# Editing a minibinder against an AfsR/SARP family regulator

The target is an AfsR/SARP family transcriptional regulator from Lentzea, possibly just one domain of it.

Target sequence: MEFRLLGQFELRDGDRNHHLGGPMQRTLLAHLLLADQTARTTGDLTRRLWGTTATDGSTSTLQVHVLRLRRLLKATGCEATIETSPGAYRISLGTDTADATEFHRRIGEARHAGDLGSELSALDAALDLWHGTPLTGVIADWQRFPEVRALTEARDEARARRAELAMILGKVPDLQDLRDLVAEHPDREQNRHLLMWALHRAGRRREALATYEDAYRYSVGELGLEPCRQLKELQHLVLSGG

Starting binder: MAEIVRILSEQLDKMSATDILFAALYLLWRNSNGGTPESFLDFVKEQRKKQRKGASDEEIKESFKQYLKSLQ

All structures and outcomes here are computed rather than measured, with each edit's effect inferred from the predicted interface.

## Round 1: D19->L, F22->L, W29->Y

Introduced into this binder, these edits are a predicted setback for binding. Binder D19 normally forms a hydrogen bond to target W197 and a salt bridge to R201, neither of which a leucine side chain can make. Binder F22 lies among the target's W197, H200, L234, L237 and V238. The variant has no reliable placement on the target, so its contacts cannot single out a cause, and it is dropped.

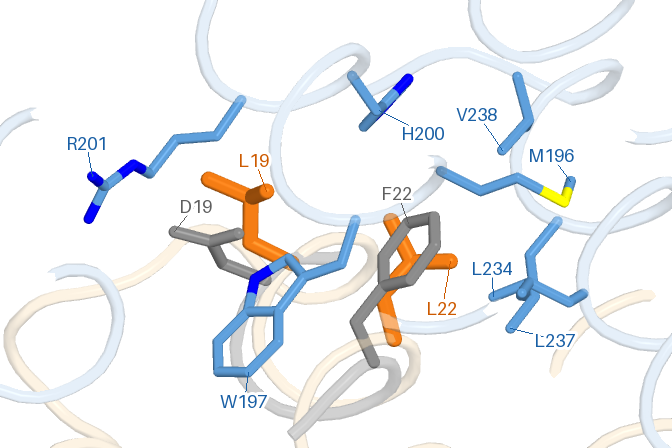
F22->L and D19->L near target W197, R201 and L237, with old side chains gray, new ones orange and target residues blue. Dashes in these pictures mark polar contacts in a single prediction; the text goes by what most predictions agree on, which may be fewer bonds.

## Round 2: T18->V, W29->F, S39->E

This mutant should bind the target about as well as the running best, still the starting design. Phenylalanine at binder position 29 keeps tryptophan's contacts with target E189, Q190, H193, C228 and Q230, suggesting that one ring is enough. Binder position 18 only grazes the target, and 39 has no lasting contact. The edits are not kept.

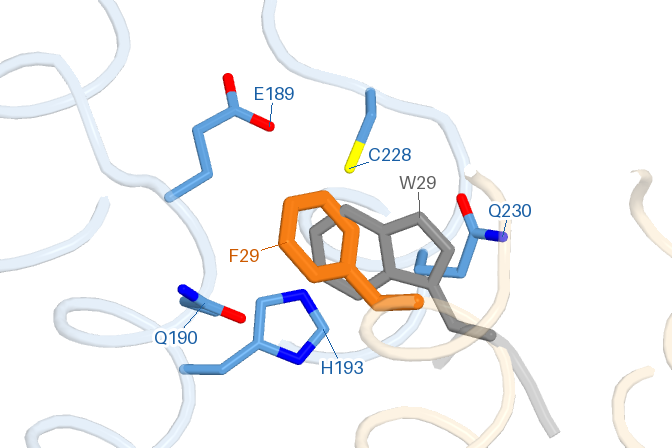
W29->F beside target E189, Q190, H193 and Q230.

## Round 3: Q11->F, D19->A, F22->I

With these edits, the modelled complex seems much more loosely bound. No dependable pose emerges. As in round 1, the binder loses both the acid facing target R201 and the ring at position 22. Either could matter, as could the bulkier residue at 11, near target I168. The set is discarded.

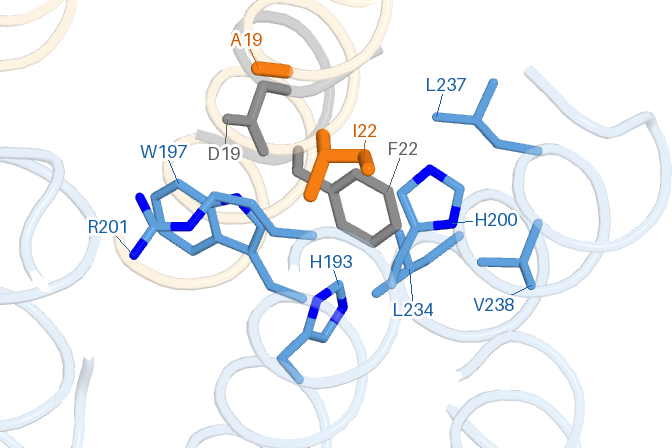
F22->I and D19->A near target W197, H200, R201 and L237.

## Round 4: D19->E, W29->Y, K45->Q

The predicted effect of these edits on binding is positive. Binder E19 keeps the bonds to target W197 and R201, and its longer chain also rests against both and against H200. Binder Y29 adds a hydrogen bond to target Q230, while Q45 replaces a positive charge with an amide that bonds to target R229 and E233. Any of these could contribute, and all three edits enter the new running best.

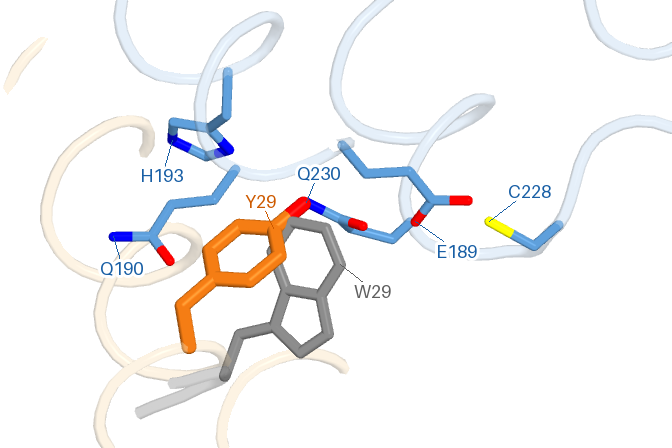
W29->Y among target E189, Q190, H193 and Q230.

## Round 5: I7->V

Upon I7->V, the complex is predicted to form less readily. Binder position 7, in the first helix, still touches target L116, I168 and L169. Valine is one carbon smaller, however, and probably fills this hydrophobic patch less completely. Isoleucine stays.

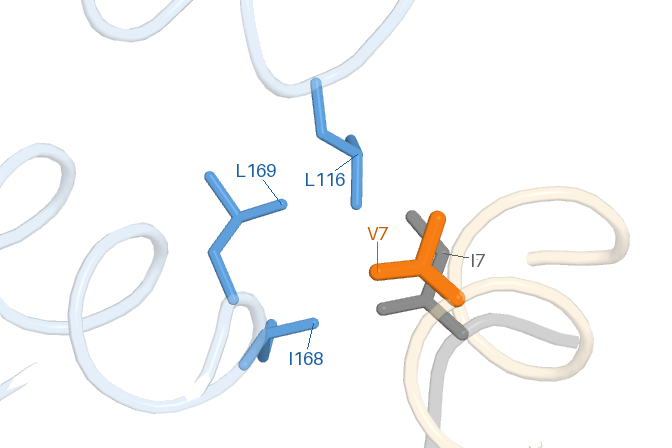
I7->V against target L116, I168 and L169.

## Round 6: V5->I, N33->E, Q45->K

These edits are evaluated for their effect on binding, and the computed call is unfavorable. Binder positions 5 and 33 make no stable contact before or after. Restoring lysine at 45 removes the hydrogen bonds to target R229 and E233 and puts a positive charge near R229. That is the likeliest cause, though it is not tested alone. None is kept.

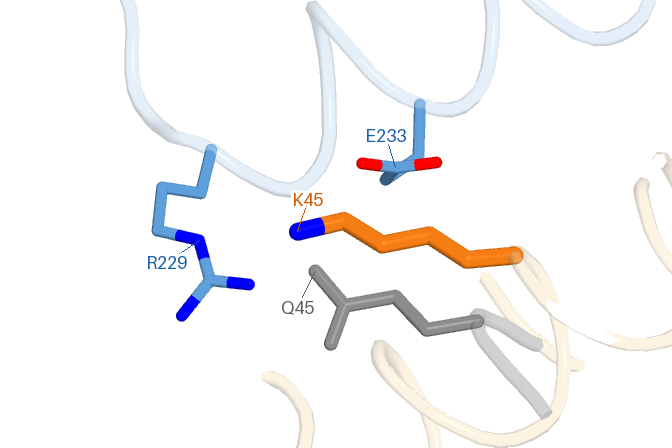
Q45->K beside target R229 and E233.

## Round 7: R30->H, E38->R, D42->N

In this binder, the trio is predicted to be neutral for binding. Binder R30 has a salt bridge to target E164 but sits near the like charge of R161. Histidine gives up both and hydrogen-bonds to target H193. Binder N42 loses a salt bridge to target R229, and R38 finds no partner. Gains and losses may cancel, and the running best stands.

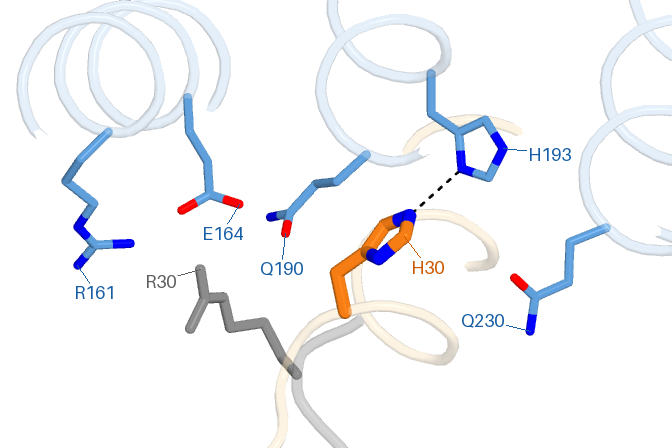
R30->H near target R161, E164, Q190 and H193.

## Round 8: Q11->Y

The Q11->Y mutant should bind less avidly than the running best. Binder Q11 only brushes the target, whereas tyrosine lies against L116, I168 and L169. Meanwhile binder E3 loses its contacts with target D115 and L116. The ring may disturb how the first helix sits, so extra contact at one position is no guarantee of a gain. Q11 stays.

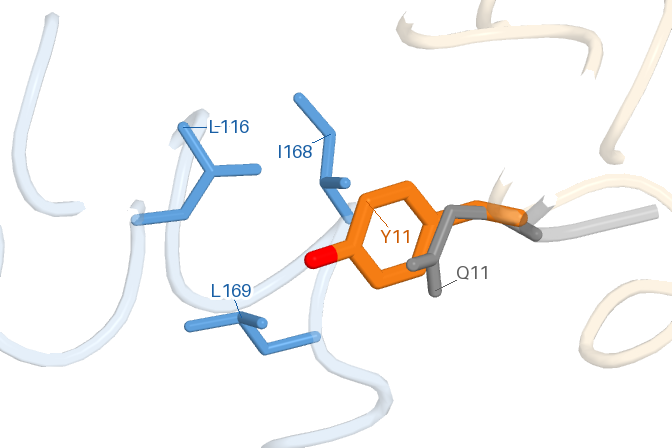
Q11->Y near target L116, I168 and L169, with the old binder laid onto the new pose.

## Round 9: E19->K, L25->W, L41->F

With these edits, the predicted complex seems far more loosely bound. No trustworthy pose remains. Lysine at binder position 19 would face target R201 with a like charge, and the two large rings may crowd target Q230, which both leucines touched. These possibilities cannot be separated, and the set is dropped.

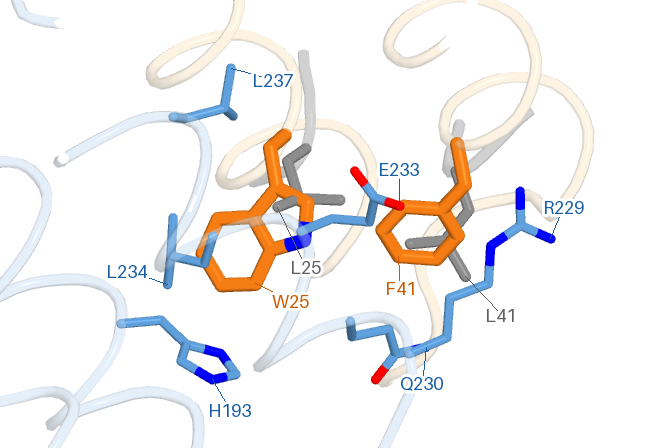
L25->W and L41->F near target R229, Q230, E233 and L234.

## Round 10: L25->T

The expected effect of L25->T on binding is strongly negative. Binder L25, in the second helix, spans target H193, Q230, E233 and L234, while threonine reaches only Q230 and L234. A short, polar side chain probably leaves this space underfilled, and its branching also suits a helix less well. Leucine stays.

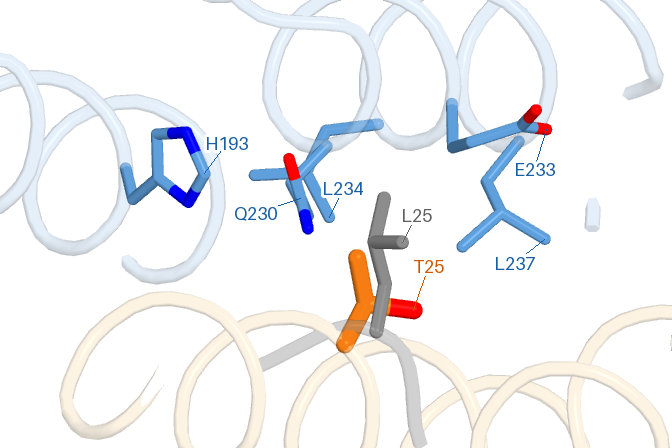
L25->T among target H193, Q230, E233 and L234.

## Round 11: T18->I, E19->D, F22->L

Upon these edits, the modelled complex forms less readily. Binder D19 keeps the polar bonds to target W197 and R201 but loses glutamate's snug fit. Binder L22 no longer reaches target M196 or V238 and lacks the backbone hydrogen bond with H193, while I18 only skims H200 and L237. Contact thins at all three positions, and none of the edits is kept.

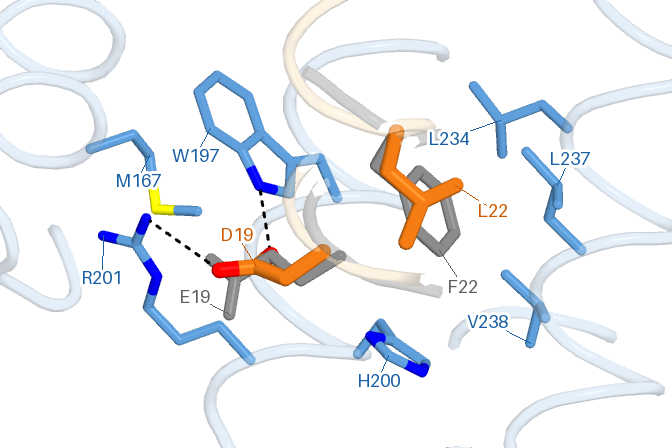
F22->L and E19->D near target W197, H200, R201 and V238.

## Round 12: S16->D

Evaluated for binding, S16->D draws a neutral prediction. Binder S16, in a loop, grazes target H200 and G242, and aspartate makes no lasting contact. Binder E3 also lets go of target D115 and L116 without evident cost, so that loss is a doubtful explanation for round 8. The edit is not adopted.

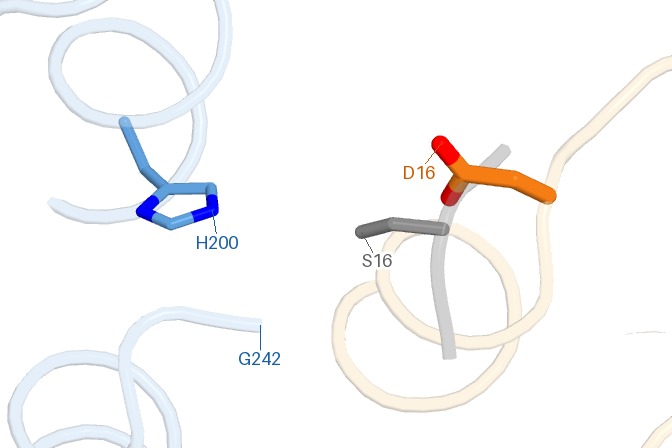
S16->D near target H200 and G242.

## Round 13: I7->V, E19->I, Y26->F

Brought into this binder, these edits are a large predicted setback for binding. The variant cannot be placed with confidence. Binder Y26 hydrogen-bonds to target E164 and Q190 and lies against H193, L194 and W197, and phenylalanine lacks its hydroxyl. The acid at binder position 19 is also gone, and I7->V is already unfavorable alone, so the hydroxyl's share is unknown. The set is discarded.

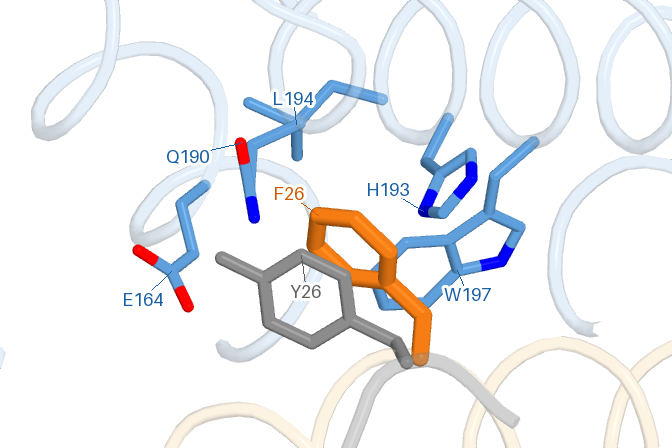
Y26->F among target E164, Q190, H193, L194 and W197.

## Round 14: E19->D, L25->M, L41->R

This mutant should bind the target less avidly than the running best. Binder D19 again keeps its polar bonds but fits less closely, and M25 loses target H193 and Q230. Binder R41 abandons leucine's contacts with target R229 and Q230, perhaps repelled by R229. Each could contribute, and none is kept.

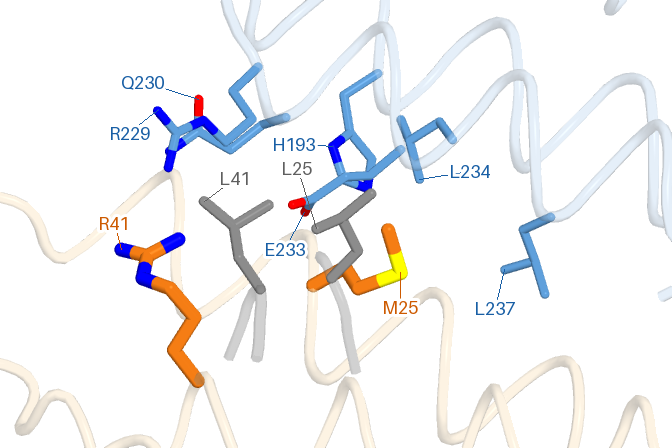
L25->M and L41->R near target H193, R229, Q230 and L234.

## Round 15: Q11->N, Y29->S, D42->V

With these edits, the computed complex seems more loosely bound. The binder shifts on the target. Its S29 hydrogen-bonds to target H193 but cannot reach E189 or Q230 as the ring did. Binder V42 loses the salt bridge to target R229, and N11 stays peripheral. The missing ring is a plausible but unisolated cause, and the running best stands.

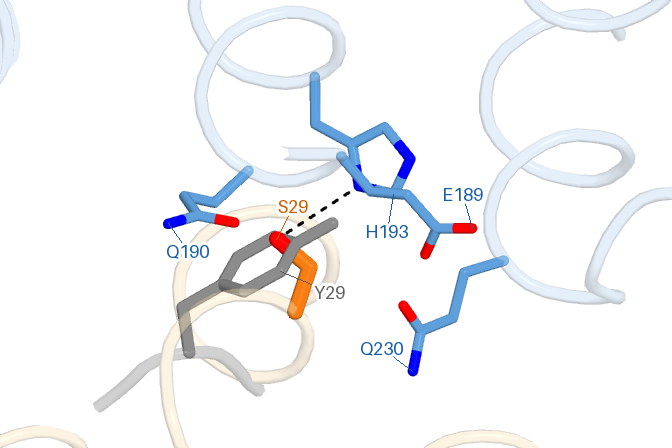
Y29->S near target E189, Q190, H193 and Q230.

## Round 16: F22->M

The predicted effect of F22->M on binding is positive. Methionine at binder position 22 keeps the backbone hydrogen bond with target H193 and the contacts with W197, H200, L234, L237 and V238, losing only M196. The contacts alone do not explain the gain. A long, flexible chain may settle into this pocket more easily than a ring, while reaching further than leucine. M22 joins the running best.

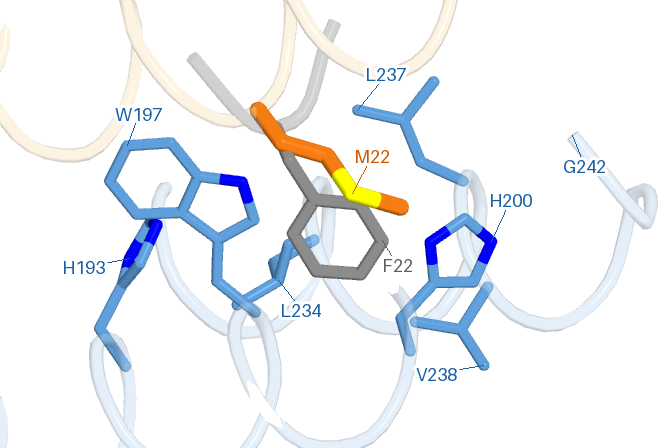
F22->M among target W197, H200, L234, L237 and V238.

## Round 17: L28->G

Upon L28->G, the complex is expected to form more readily. Neither residue at binder position 28 holds a contact with the target, and glycine usually destabilizes helices, so there is no direct explanation. The binder may settle differently, since its E3 and I4 gain contacts with target L116 and I168, respectively, while its Y29 and L41 release target Q230. G28 is carried forward.

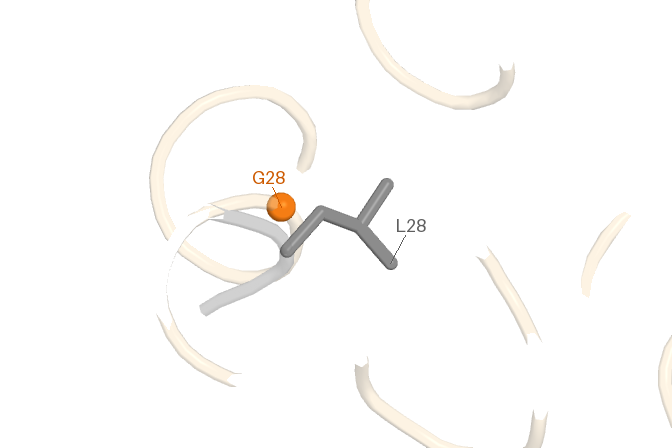
L28->G, with no target residue close enough to be drawn.

## Round 18: Q45->N

Q45->N is assessed for its effect on binding, and the predicted call is unfavorable. Binder Q45 hydrogen-bonds to target E233. Asparagine has the same amide on a shorter chain and makes no stable contact, which suggests that reach matters here. Q45 stays.

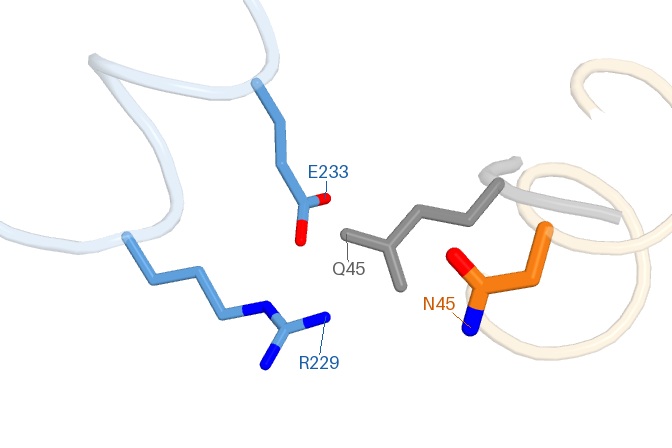
Q45->N near target R229 and E233.

## The final design

The overall best comes from round 17 and carries D19->E, F22->M, L28->G, W29->Y and K45->Q. Its modelled interface is confident, and it is predicted to bind far better than the starting design.

Final binder: MAEIVRILSEQLDKMSATEILMAALYLGYRNSNGGTPESFLDFVQEQRKKQRKGASDEEIKESFKQYLKSLQ

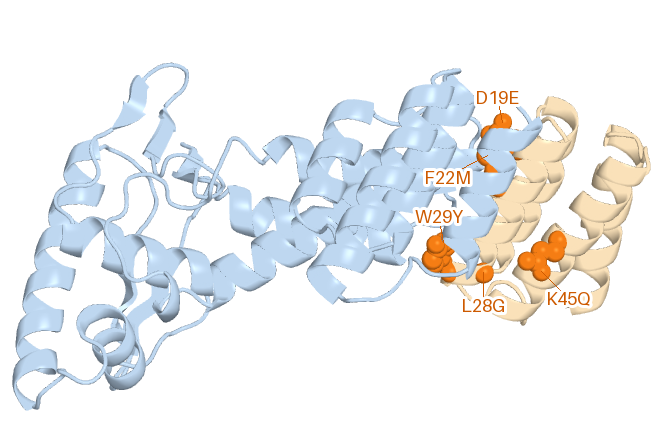
The final complex, with the target pale blue, the binder pale orange and side chains that differ from the start as orange spheres.

## What this target wants from a binder

The binder's second helix carries most of the interface. The predictions favor an acid at position 19, preferably glutamate, facing target W197 and R201; every variant without one loses a reliable pose, though always alongside other edits. They favor methionine at 22, in the pocket lined by target W197, L234, L237 and V238, and leucine at 25, against target H193 and L234. Binder Y26 supplies a ring and hydrogen bonds to target E164 and Q190, and an aromatic residue at 29 appears to suit target E189, Q190 and H193.

On the flanks, the predictions favor binder I7 against target L116 and I168, L41 beside target R229, and Q45 reaching target E233. Glycine at binder position 28 helps for unclear reasons and makes a poor general rule.

The single edits argue against shortening the binder's side chains at 7, 25 and 45, or placing tyrosine at 11. Less certainly, the combined edits argue against leucine or isoleucine at 22, and against positive charges facing target R201 or R229.